# Designing a minibinder for a TauD/TfdA-like protein

A lone tryptophan sat at one end of the binding site, near two strands whose backbones were open to pairing. The target was a TauD/TfdA-like domain-containing protein from Sordariomycetes fungi, and its partner was a 70-residue minibinder. All structures and binding effects described here came from computation, not measurement.

Target sequence: MPRLSYARDPDHVRQISQHLEKVGMLKIKLGFPDSNSDYLRQLLHSLHEHHDHRLPISHSATRGWFWDVRPSQETGFQAADHHHHHQARSETMDDFPWHTDCSYEEPPPRYFALQVLQHDRYGGGTRLGELLPASARAALRAPEYRISIPAEFVKDPSRRHIRAAVLAAAGPGGGGGGEGPDDDDVDGESTTHLIRYREDILEPLTDRASRALAGREVRARATVHLRSSDLPAGSVILMDNRRWLHARNRVNDPARHLRRVRWDVRPFDGGGDAPESRA

Starting binder: MEEREIEPGEELENLIGFSVRVEPDDDDDDYIVPPINIEITEDEITYYLVTIRRRNGRIRVYVRKLRTRR

Here is the predicted structure of the unmutated complex.
């Protein structure tokens, strides 16, 4: 199919890879039906084969890479059992304040994509932006925060929290070589901080960590607002999850349906065996 | 290239399939990284760039079609 060949087109895939690295935000409007996400699946393969992205971790053998995000039904077994009241925030109709995805993972995924299968017909929308105080970077880089793992994502009942920093220094060479809380880096452009943030699960452990979070005046200086009408079925959003925050307005349409995938680039922190690599 | 000027907190709508709003802020040297917008049809791909600058309390929004190819 000609439209799927674009996801294999070397120039198109290179443009996407370059813009993900440089900007970290893309909106792609597919002018053709793709309810099975064949374009996105092929694009992820192309990024993996040619631009050092990892393939997404499969959610399960039957679901593969994708997670369908929609308001979940709570009327059945969850209503009968208090221990099953856990519903992912993304699967409620509530708003979702500024956050990055999976801030409780070690490490959080670098990228995600959202494909719109059914937009919110009665409201909704998504905001995108950068929320980083320049004067608080040293305090945000200190591992002085406790991040709770939401109950629905706890894999090990003995591990319900992690201790981490909000910002990681990525640097041009990767990994943080120099350590220490110094403030000599005042360059605020895209030079290399990786963020993990979600206020409702983030607890400061020191006074300076608390002040850094309270002083979050560095909100998105411009927000990109993707109204539901800006995201018809066939829209695909790609995001650098370690650079940008996103937020969701309250969902007003119970038929709203997004499809999400998350992936990483080649690890730089040495978290396990070296991955298989092919040129 | 198309240029628009907006006030802080104002939402500029219909900007090639998205809206933009710049939050109130006193800094004149804000760097704002806009999303790139890509439209794919059966026959062509079009790339759009949006740039948002805040200078001297003024917010200017620029839209440029980068290229179209088949």
């Amino acid at each position: 199919m000609p439209r799927l060949s674009y996801a294999r087109d070397p120039d198109h895939v290179r443009q996407i890879s370059q813009h993900l690295e440089k900007v970290g935000m893309l909106k792609i409007k597919l002018g053709f039906p793709d309810s099975n996400s064949d374009y996105l699946r092929q694009l992820l393969h192309s990024l993996h084969e040619h631009h050092d992205h990892r393939l997404p971790i499969s959610h399960s053998a039957t679901r593969g890479w994708f997670w369908d995000v929609r308001p979940s039904q709570e009327t059945g077994f969850q209503a009968a059992d208090h221990h099953h009241h856990h519903q992912a925030r993304s699967e409620t109709m509530d708003d979702f304040p500024w956050h990055t995805d999976c801030s409780y993972e070690e490490p959080p995924p670098r990228y995600f994509a959202l494909q719109v299968l059914q937009h919110d017909r009665y409201g909704g929308g998504t905001r995108l932006g950068e929320l980083l105080p320049a004067s608080a970077r040293a305090a945000l880089r200190a591992p002085e925060y406790r991040i709770s793992i939401p109950a629905e994502f706890v894999k090990d009942p003995s591990r319900r929290h992690i201790r981490a920093a909000v910002l990681a220094a990525a640097g041009p060479g990767g990994g943080g070589g120099g350590e220490g809380p110094d403030d000599d880096d005042v360059d605020g452009e895209s030079t290399t901080h990786l963020i993990r943030y979600r206020e409702d699960i983030l607890e400061p452990l020191t006074d300076r960590a608390s002040r850094a979070l309270a002083g979050r005046e560095v909100r998105a200086r411009a927000t990109v607002h993707l109204r539901s009408s800006d995201l018809p079925a066939g829209s695909v959003i790609l995001m650098d999850n370690r650079r940008w925050l996103h937020a969701r307005n309250r969902v007003n349409d119970p038929a709203r349906h997004l499809r999400r995938v998350r992936w990483d680039v080649r690890p730089f922190d040495g978290g396990g065996d070296a991955p298989e690599s092919r040129a | 290239m198309e240029e628009r000027e907006i006030e802080p907190g104002e939402e500029l709508e219909n900007l090639i399939g998205f809206s933009v709003r710049v939050e109130p802020d006193d800094d004149d040297d804000d760097y704002i990284v806009p999303p790139i917008n890509i439209e794919i049809t059966e026959d062509e791909i079009t790339y759009y760039l949006v740039t948002i600058r805040r200078r001297n309390g003024r917010i200017r929004v620029y839209v440029r079609k980068l290229r179209t190819r088949r």

The binder's second strand paired with target Thr223 and His225. Its third ran along target Lys27 to Gly31 and also reached the tryptophan, Trp244. Each mutant was built on the best design so far, called the template.

1. D30Q replaced a binder loop aspartate that had no lasting contact with the target. Benchmarked against the template, the mutant ranked about equally for predicted binding. The glutamine only grazed target Arg221, probably too lightly to matter, while binder Asn37 settled against target Lys27.

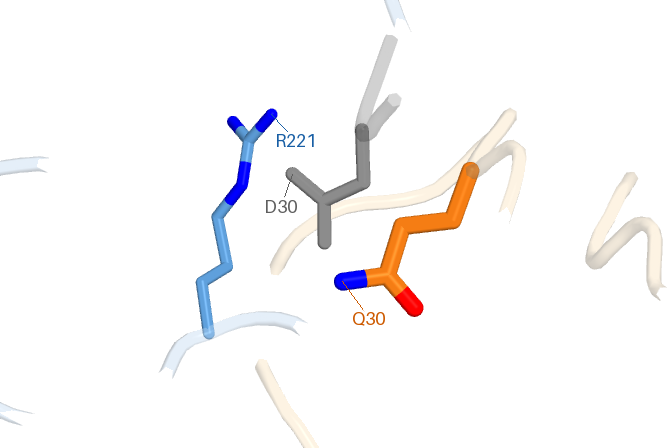
D30Q beside target Arg221, with the old side chain in gray, the new one in orange and the target in blue. Dashes in these pictures mark polar contacts in a single prediction; the discussion ignores those that don't recur across predictions.

2. D27P changed another aspartate in that loop, also without a steady partner. With this swap, the binder was predicted to bind much as before. Proline found no partner either, which suggested that the loop could accept a stiffer residue here without disturbing the interface.

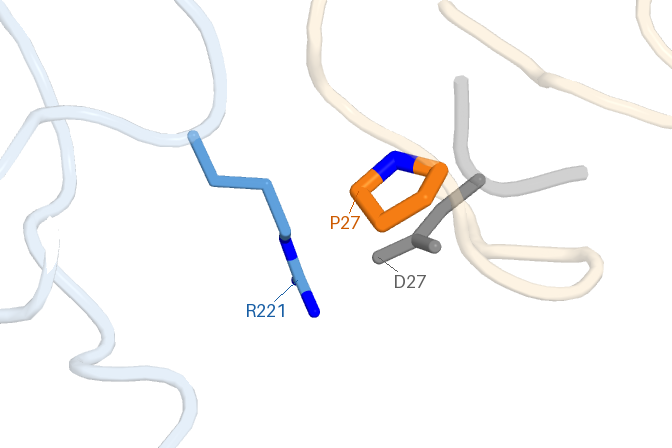
D27P, shown with target Arg221.

3. I38R put arginine in the third strand, where binder Ile38 had rested on target Ile28 and made backbone hydrogen bonds to Lys27 and Lys29. The swap undermined the modelled interaction. The mutant could not be placed reliably, plausibly because a long, charged side chain suited this nonpolar spot poorly.

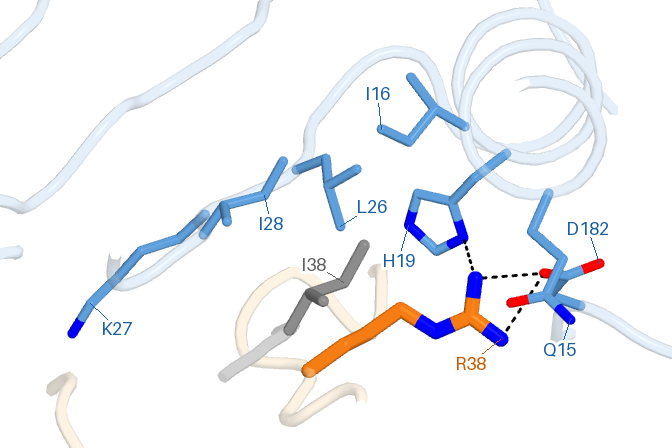
I38R among target Gln15, Ile16, His19, Leu26 and Ile28.

4. E23R reversed the charge of binder Glu23, whose backbone had bonded to that of target Arg221. Predicted binding strength seemed level with the template's. The arginine kept that bond, added one to the backbone of target Ala220, and leaned on Arg219 and Arg221. Repulsion from Arg219 may have cancelled the gains.

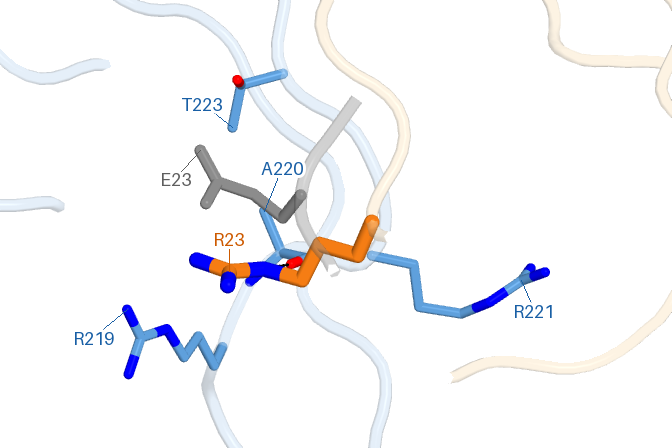
E23R with target Arg219, Ala220, Arg221 and Thr223.

5. I32E+V33P+P34E+I40P rewrote much of the third strand. Binder Ile32 had no steady partner, Val33 touched target Trp244, and Pro34 brushed target Val23. Binder Ile40 nestled among target Tyr6, Ile28, Leu30 and Tyr39 while bonding to the backbone of Lys29 and Gly31. Against the template, the mutant ranked far lower for predicted binding. No dependable pose emerged. Proline lacks the amide hydrogen used in strand pairing, making it a likely culprit, though the swaps were not separated.

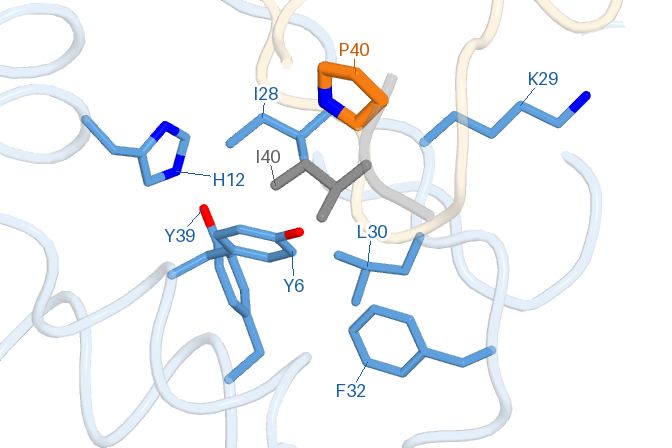
I40P laid onto the earlier design's pose, among target Tyr6, Ile28, Leu30, Phe32 and Tyr39.

6. R69H removed a binder arginine that formed salt bridges with target Asp9 and Asp11. The resulting binder was expected to bind about as readily as before. Histidine hardly reached either aspartate, so those bridges apparently contributed little, as is common where water competes for charged groups.

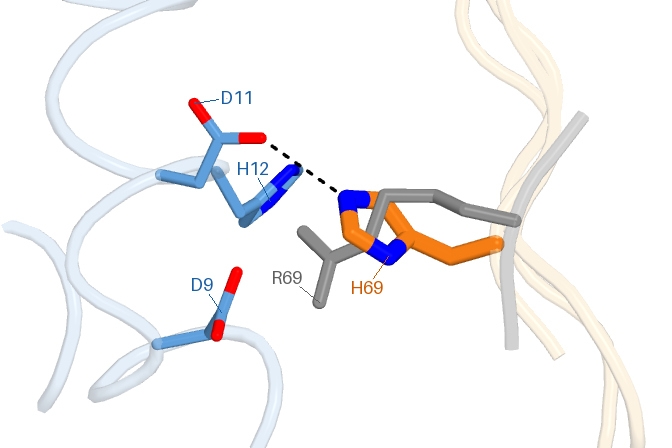
R69H near target Asp9, Asp11 and His12.

7. I38E returned to the binder isoleucine lying on target Ile28, this time with a negative charge. Due to this swap, the predicted interaction was weakened. The complex had no trustworthy pose. Since both charges had fared badly, the likelier problem was the loss of a nonpolar side chain.

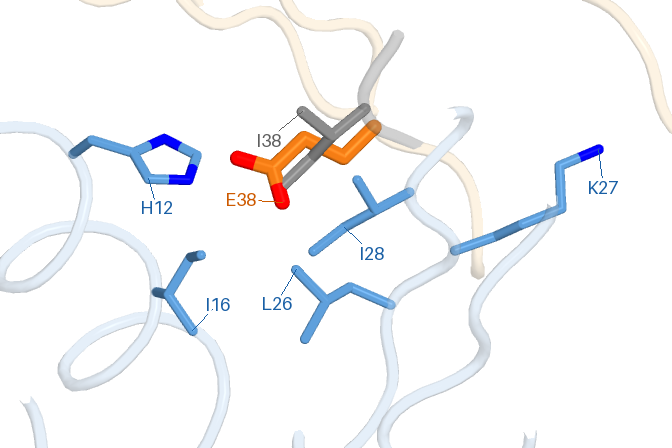
I38E with target His12, Ile16, Leu26, Lys27 and Ile28.

8. V33M lengthened the binder side chain resting on target Trp244. Computed binding strength looked on a par with the template's, so the swap was not kept. Methionine reached target Val224 as well as Trp244, but the added contact seemed insufficient on its own.

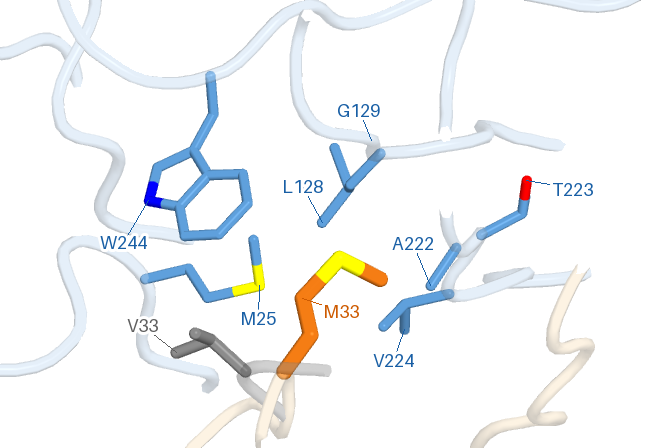
V33M near target Leu128, Ala222, Val224 and Trp244.

9. E13L+V33M+I36L+E39D combined that methionine with other swaps. Binder Glu13 had formed a salt bridge with target Arg227, Val33 had touched target Trp244, Ile36 had lain on target His19 and Leu26, and Glu39 on target Lys29. Benchmarked against the template, this mutant ranked higher for predicted binding and took its place. Leu13 stayed against Arg227 without the bridge, Leu36 and Asp39 kept their predecessors' partners, and Met33 spread across target Leu128, Ala222, Val224 and Trp244. Binder Ile38 and Ile40 also gained target Ile16 and Phe32, respectively. Snugger nonpolar packing may have helped, but no single swap could be credited.

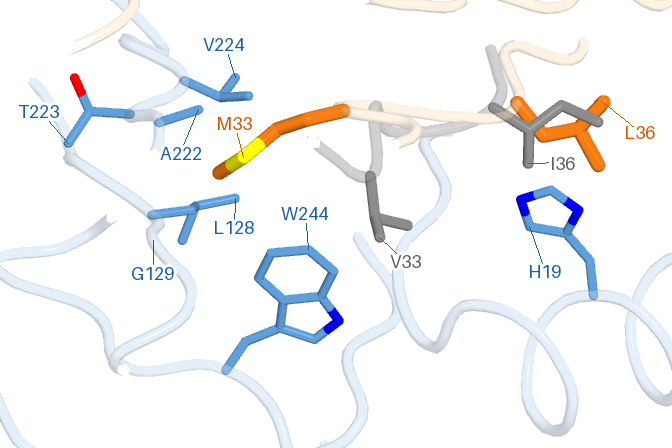
I36L and V33M with target His19, Leu128, Ala222, Val224 and Trp244.

10. I40P, now alone, replaced the binder isoleucine lodged among target Tyr6, Ile28, Leu30, Phe32 and Tyr39. Carrying it, the binder was predicted to bind less readily. The pose shifted, leaving proline skimming target Leu26 and Lys27 and pulling binder Met33 off target Trp244. Losing both the nonpolar anchor and its backbone bonds probably let the strand slip.

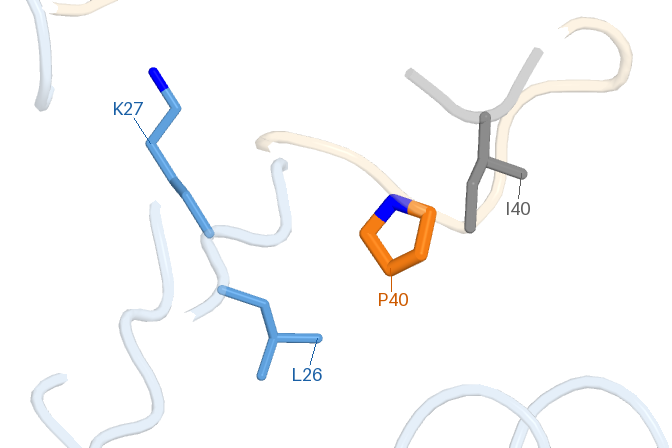
I40P with target Leu26 and Lys27, the old binder laid onto the new pose.

11. L36E+I38V+E42D+R54P altered binder Leu36, which lay on target His19 and Leu26, and Ile38, which lay on target His12, Ile16 and Ile28. Binder Glu42 had bridged to target Arg3, and Arg54 had sat near the like-charged target Arg221. Together, the swaps severely undermined the modelled interaction. No reliable pose was found. A charge at position 36, a smaller residue at 38 and a proline within a strand could each have contributed.

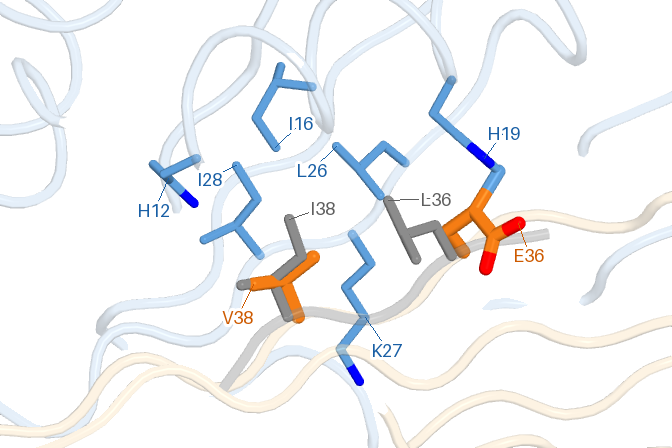
I38V and L36E with target His12, Ile16, His19, Leu26 and Ile28.

12. P35L exchanged a proline in the binder's third strand that rested on target Met25. Predicted binding strength was far higher than the template's, and the mutant became the new template. Leucine settled on target Val224, while binder Phe18 picked up Met25. Binder Glu23 traded its bond to target Arg221 for one to Thr223, and binder Asp25 lost its salt bridge to Arg221. Leucine may have filled the space between the paired strands better while freeing the backbone from proline's constraint.

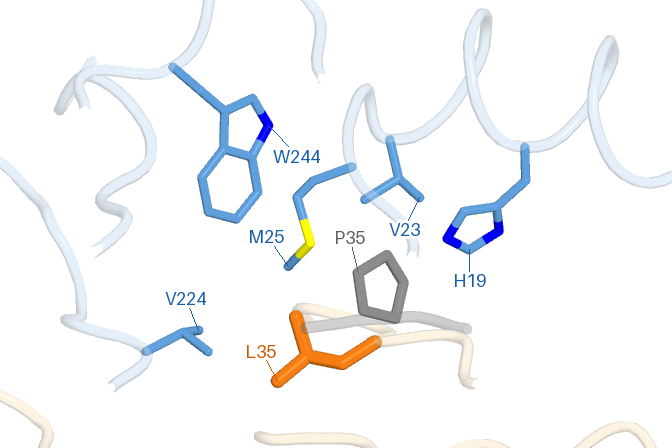
P35L among target His19, Val23, Met25, Val224 and Trp244.

13. M33V+L36I+N37D+T41S restored two starting residues and changed two others. Binder Met33 had covered target Glu130, Arg221, Ala222 and Trp244, and Leu36 had touched target His19 and Leu26. Binder Asn37 and Thr41 had made only glancing contact. Compared with the template, the mutant ranked lower for predicted binding. Asp37 gained a salt bridge to target Lys27 and Ile36 added target Val23, but Val33 reached only Ala222 and Trp244, and binder Phe18 left target Met25. The lost packing may have outweighed the additions.

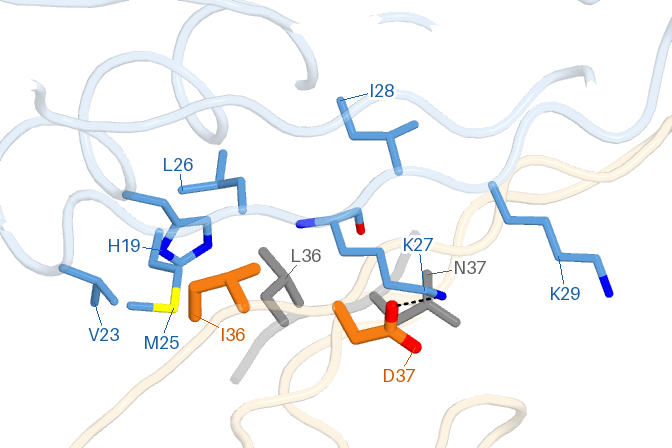
L36I and N37D with target His19, Val23, Met25, Leu26 and Lys27.

14. R21T+D25W+I38M+R70G changed binder Arg21, which paired with target Thr223 and leaned on His225, and binder Ile38, seated on target His12, Ile16 and Ile28. Binder Asp25 and Arg70 had scarcely met the target. So altered, the binder was expected to bind far less readily. Met38 kept the isoleucine's partners, Trp25 covered target Ala220 to Ala222, and Gly70 bonded to target Tyr6. Thr21, however, paired with His225, and binder Phe18 lost target Met25 and Val224, hinting that the second strand had slid out of register.

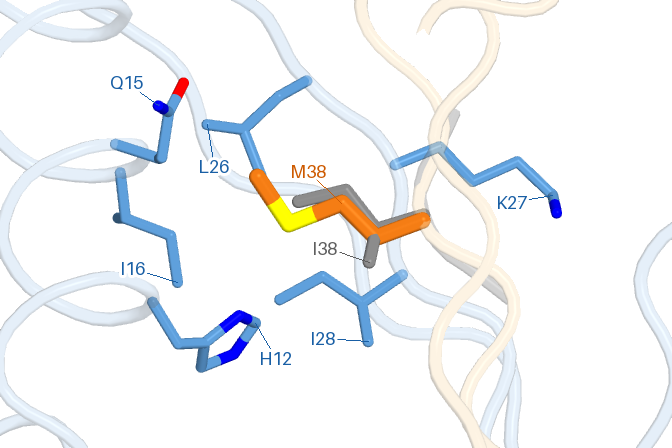
I38M among target His12, Gln15, Ile16 and Ile28.

15. V20T+R21H+E23N+Y31W centred on target Thr223, which binder Val20 brushed and binder Arg21 and Glu23 hydrogen-bonded. Binder Tyr31 had rested on target Arg221. Due to these swaps, the computed interaction was weakened. Thr20 and His21 bonded to Thr223 and Trp31 added target Ala222, but Asn23 made only faint contact. Binder Gly17, Phe18 and Ser19 lost links to target Lys27, Met25 and Asp230, respectively, which perhaps cost more than was gained.

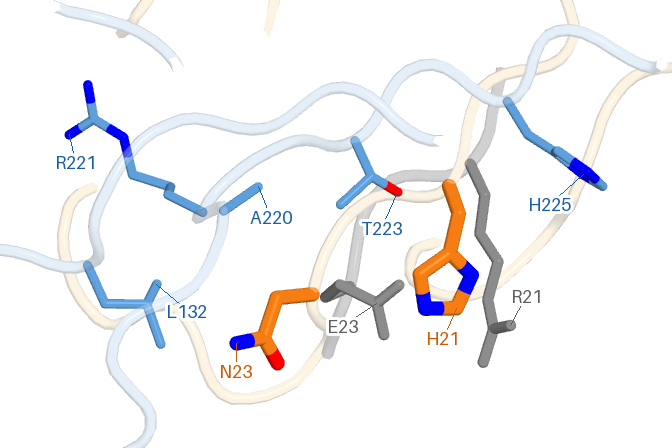
R21H and E23N with target Leu132, Ala220, Arg221, Thr223 and His225.

16. E11V+Y31L+E44L+R67Q was spread across the binder. Glu11 had bonded to target His225, Tyr31 had touched target Arg221, Glu44 had grazed target Tyr6, and Arg67 had bridged to target Asp11. Predicted binding strength seemed lower than the template's. Val11 had no steady partner, Leu31 added target Ala222, Leu44 stayed marginal, and Gln67 bonded to target Gln15. The lost polar links may have mattered, as may binder Phe18 and Leu36 parting from target Met25 and Leu26.

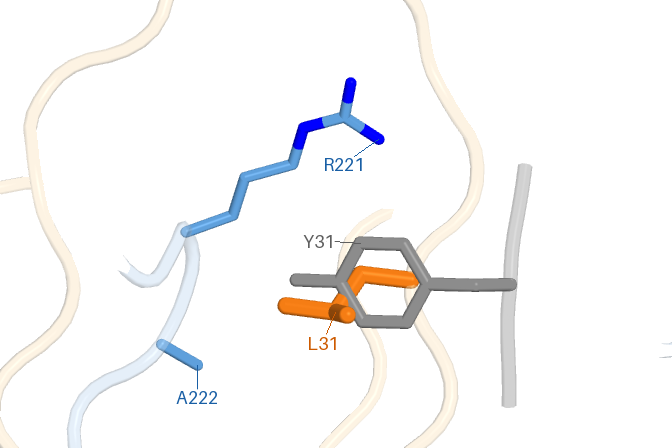
Y31L beside target Arg221 and Ala222.

17. I45L moved a side-chain branch in the binder's fourth strand, where Ile45 lay against target Tyr6 and His12. Benchmarked against the template, the mutant ranked lower for predicted binding. Leucine kept both partners, so local contacts did not explain the drop. Farther off, binder Glu11, Gly17 and Phe18 lost links to target His225, Lys27 and Met25, respectively.

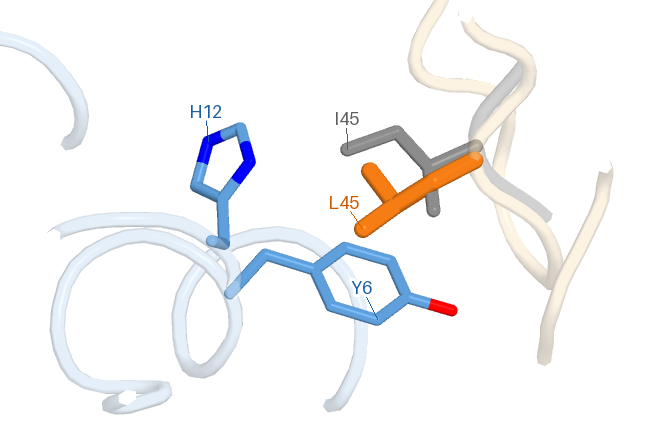
I45L against target Tyr6 and His12.

The best design was mutant 12, carrying E13L+V33M+P35L+I36L+E39D. It ranked far above the start for predicted binding, and its interface was modelled with confidence.

Final binder: MEEREIEPGEELLNLIGFSVRVEPDDDDDDYIMPLLNIDITEDEITYYLVTIRRRNGRIRVYVRKLRTRR

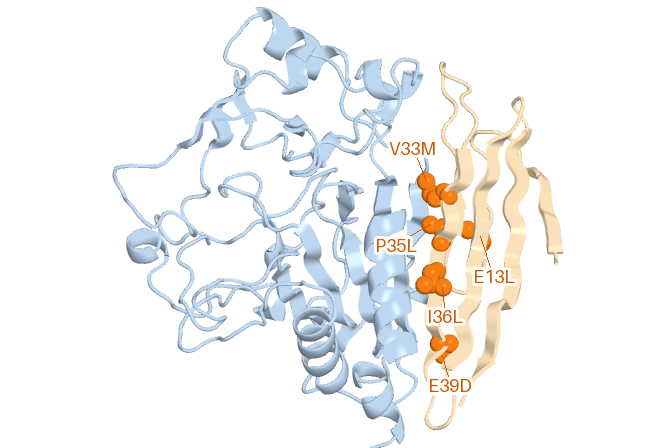
The final complex, with the target in pale blue, the binder in pale orange and side chains that differ from the start as orange spheres.

The predictions favored a binder that paired one strand with target Thr223 to His225 and another with target Lys27 to Gly31, backed by nonpolar side chains. Binder Leu36 lay on target His19 and Leu26, Ile38 on target Ile16 and Ile28, and Ile40 in the cluster around target Tyr6 and Leu30. The clearest single gain was leucine at binder position 35, against target Val224. Methionine at 33 covered target Trp244, though it was neutral alone. Binder Phe18's contact with target Met25 arrived with Leu35 and vanished in every later mutant, making it worth preserving, although its role was never isolated.

The predictions disfavored either charge at binder position 38, proline at 40 and even leucine for isoleucine at 45. Loop swaps at 23, 27 and 30 and the loss of the salt bridges at 69 made little difference, so intact strand pairing and well-fitted nonpolar packing appeared to matter most.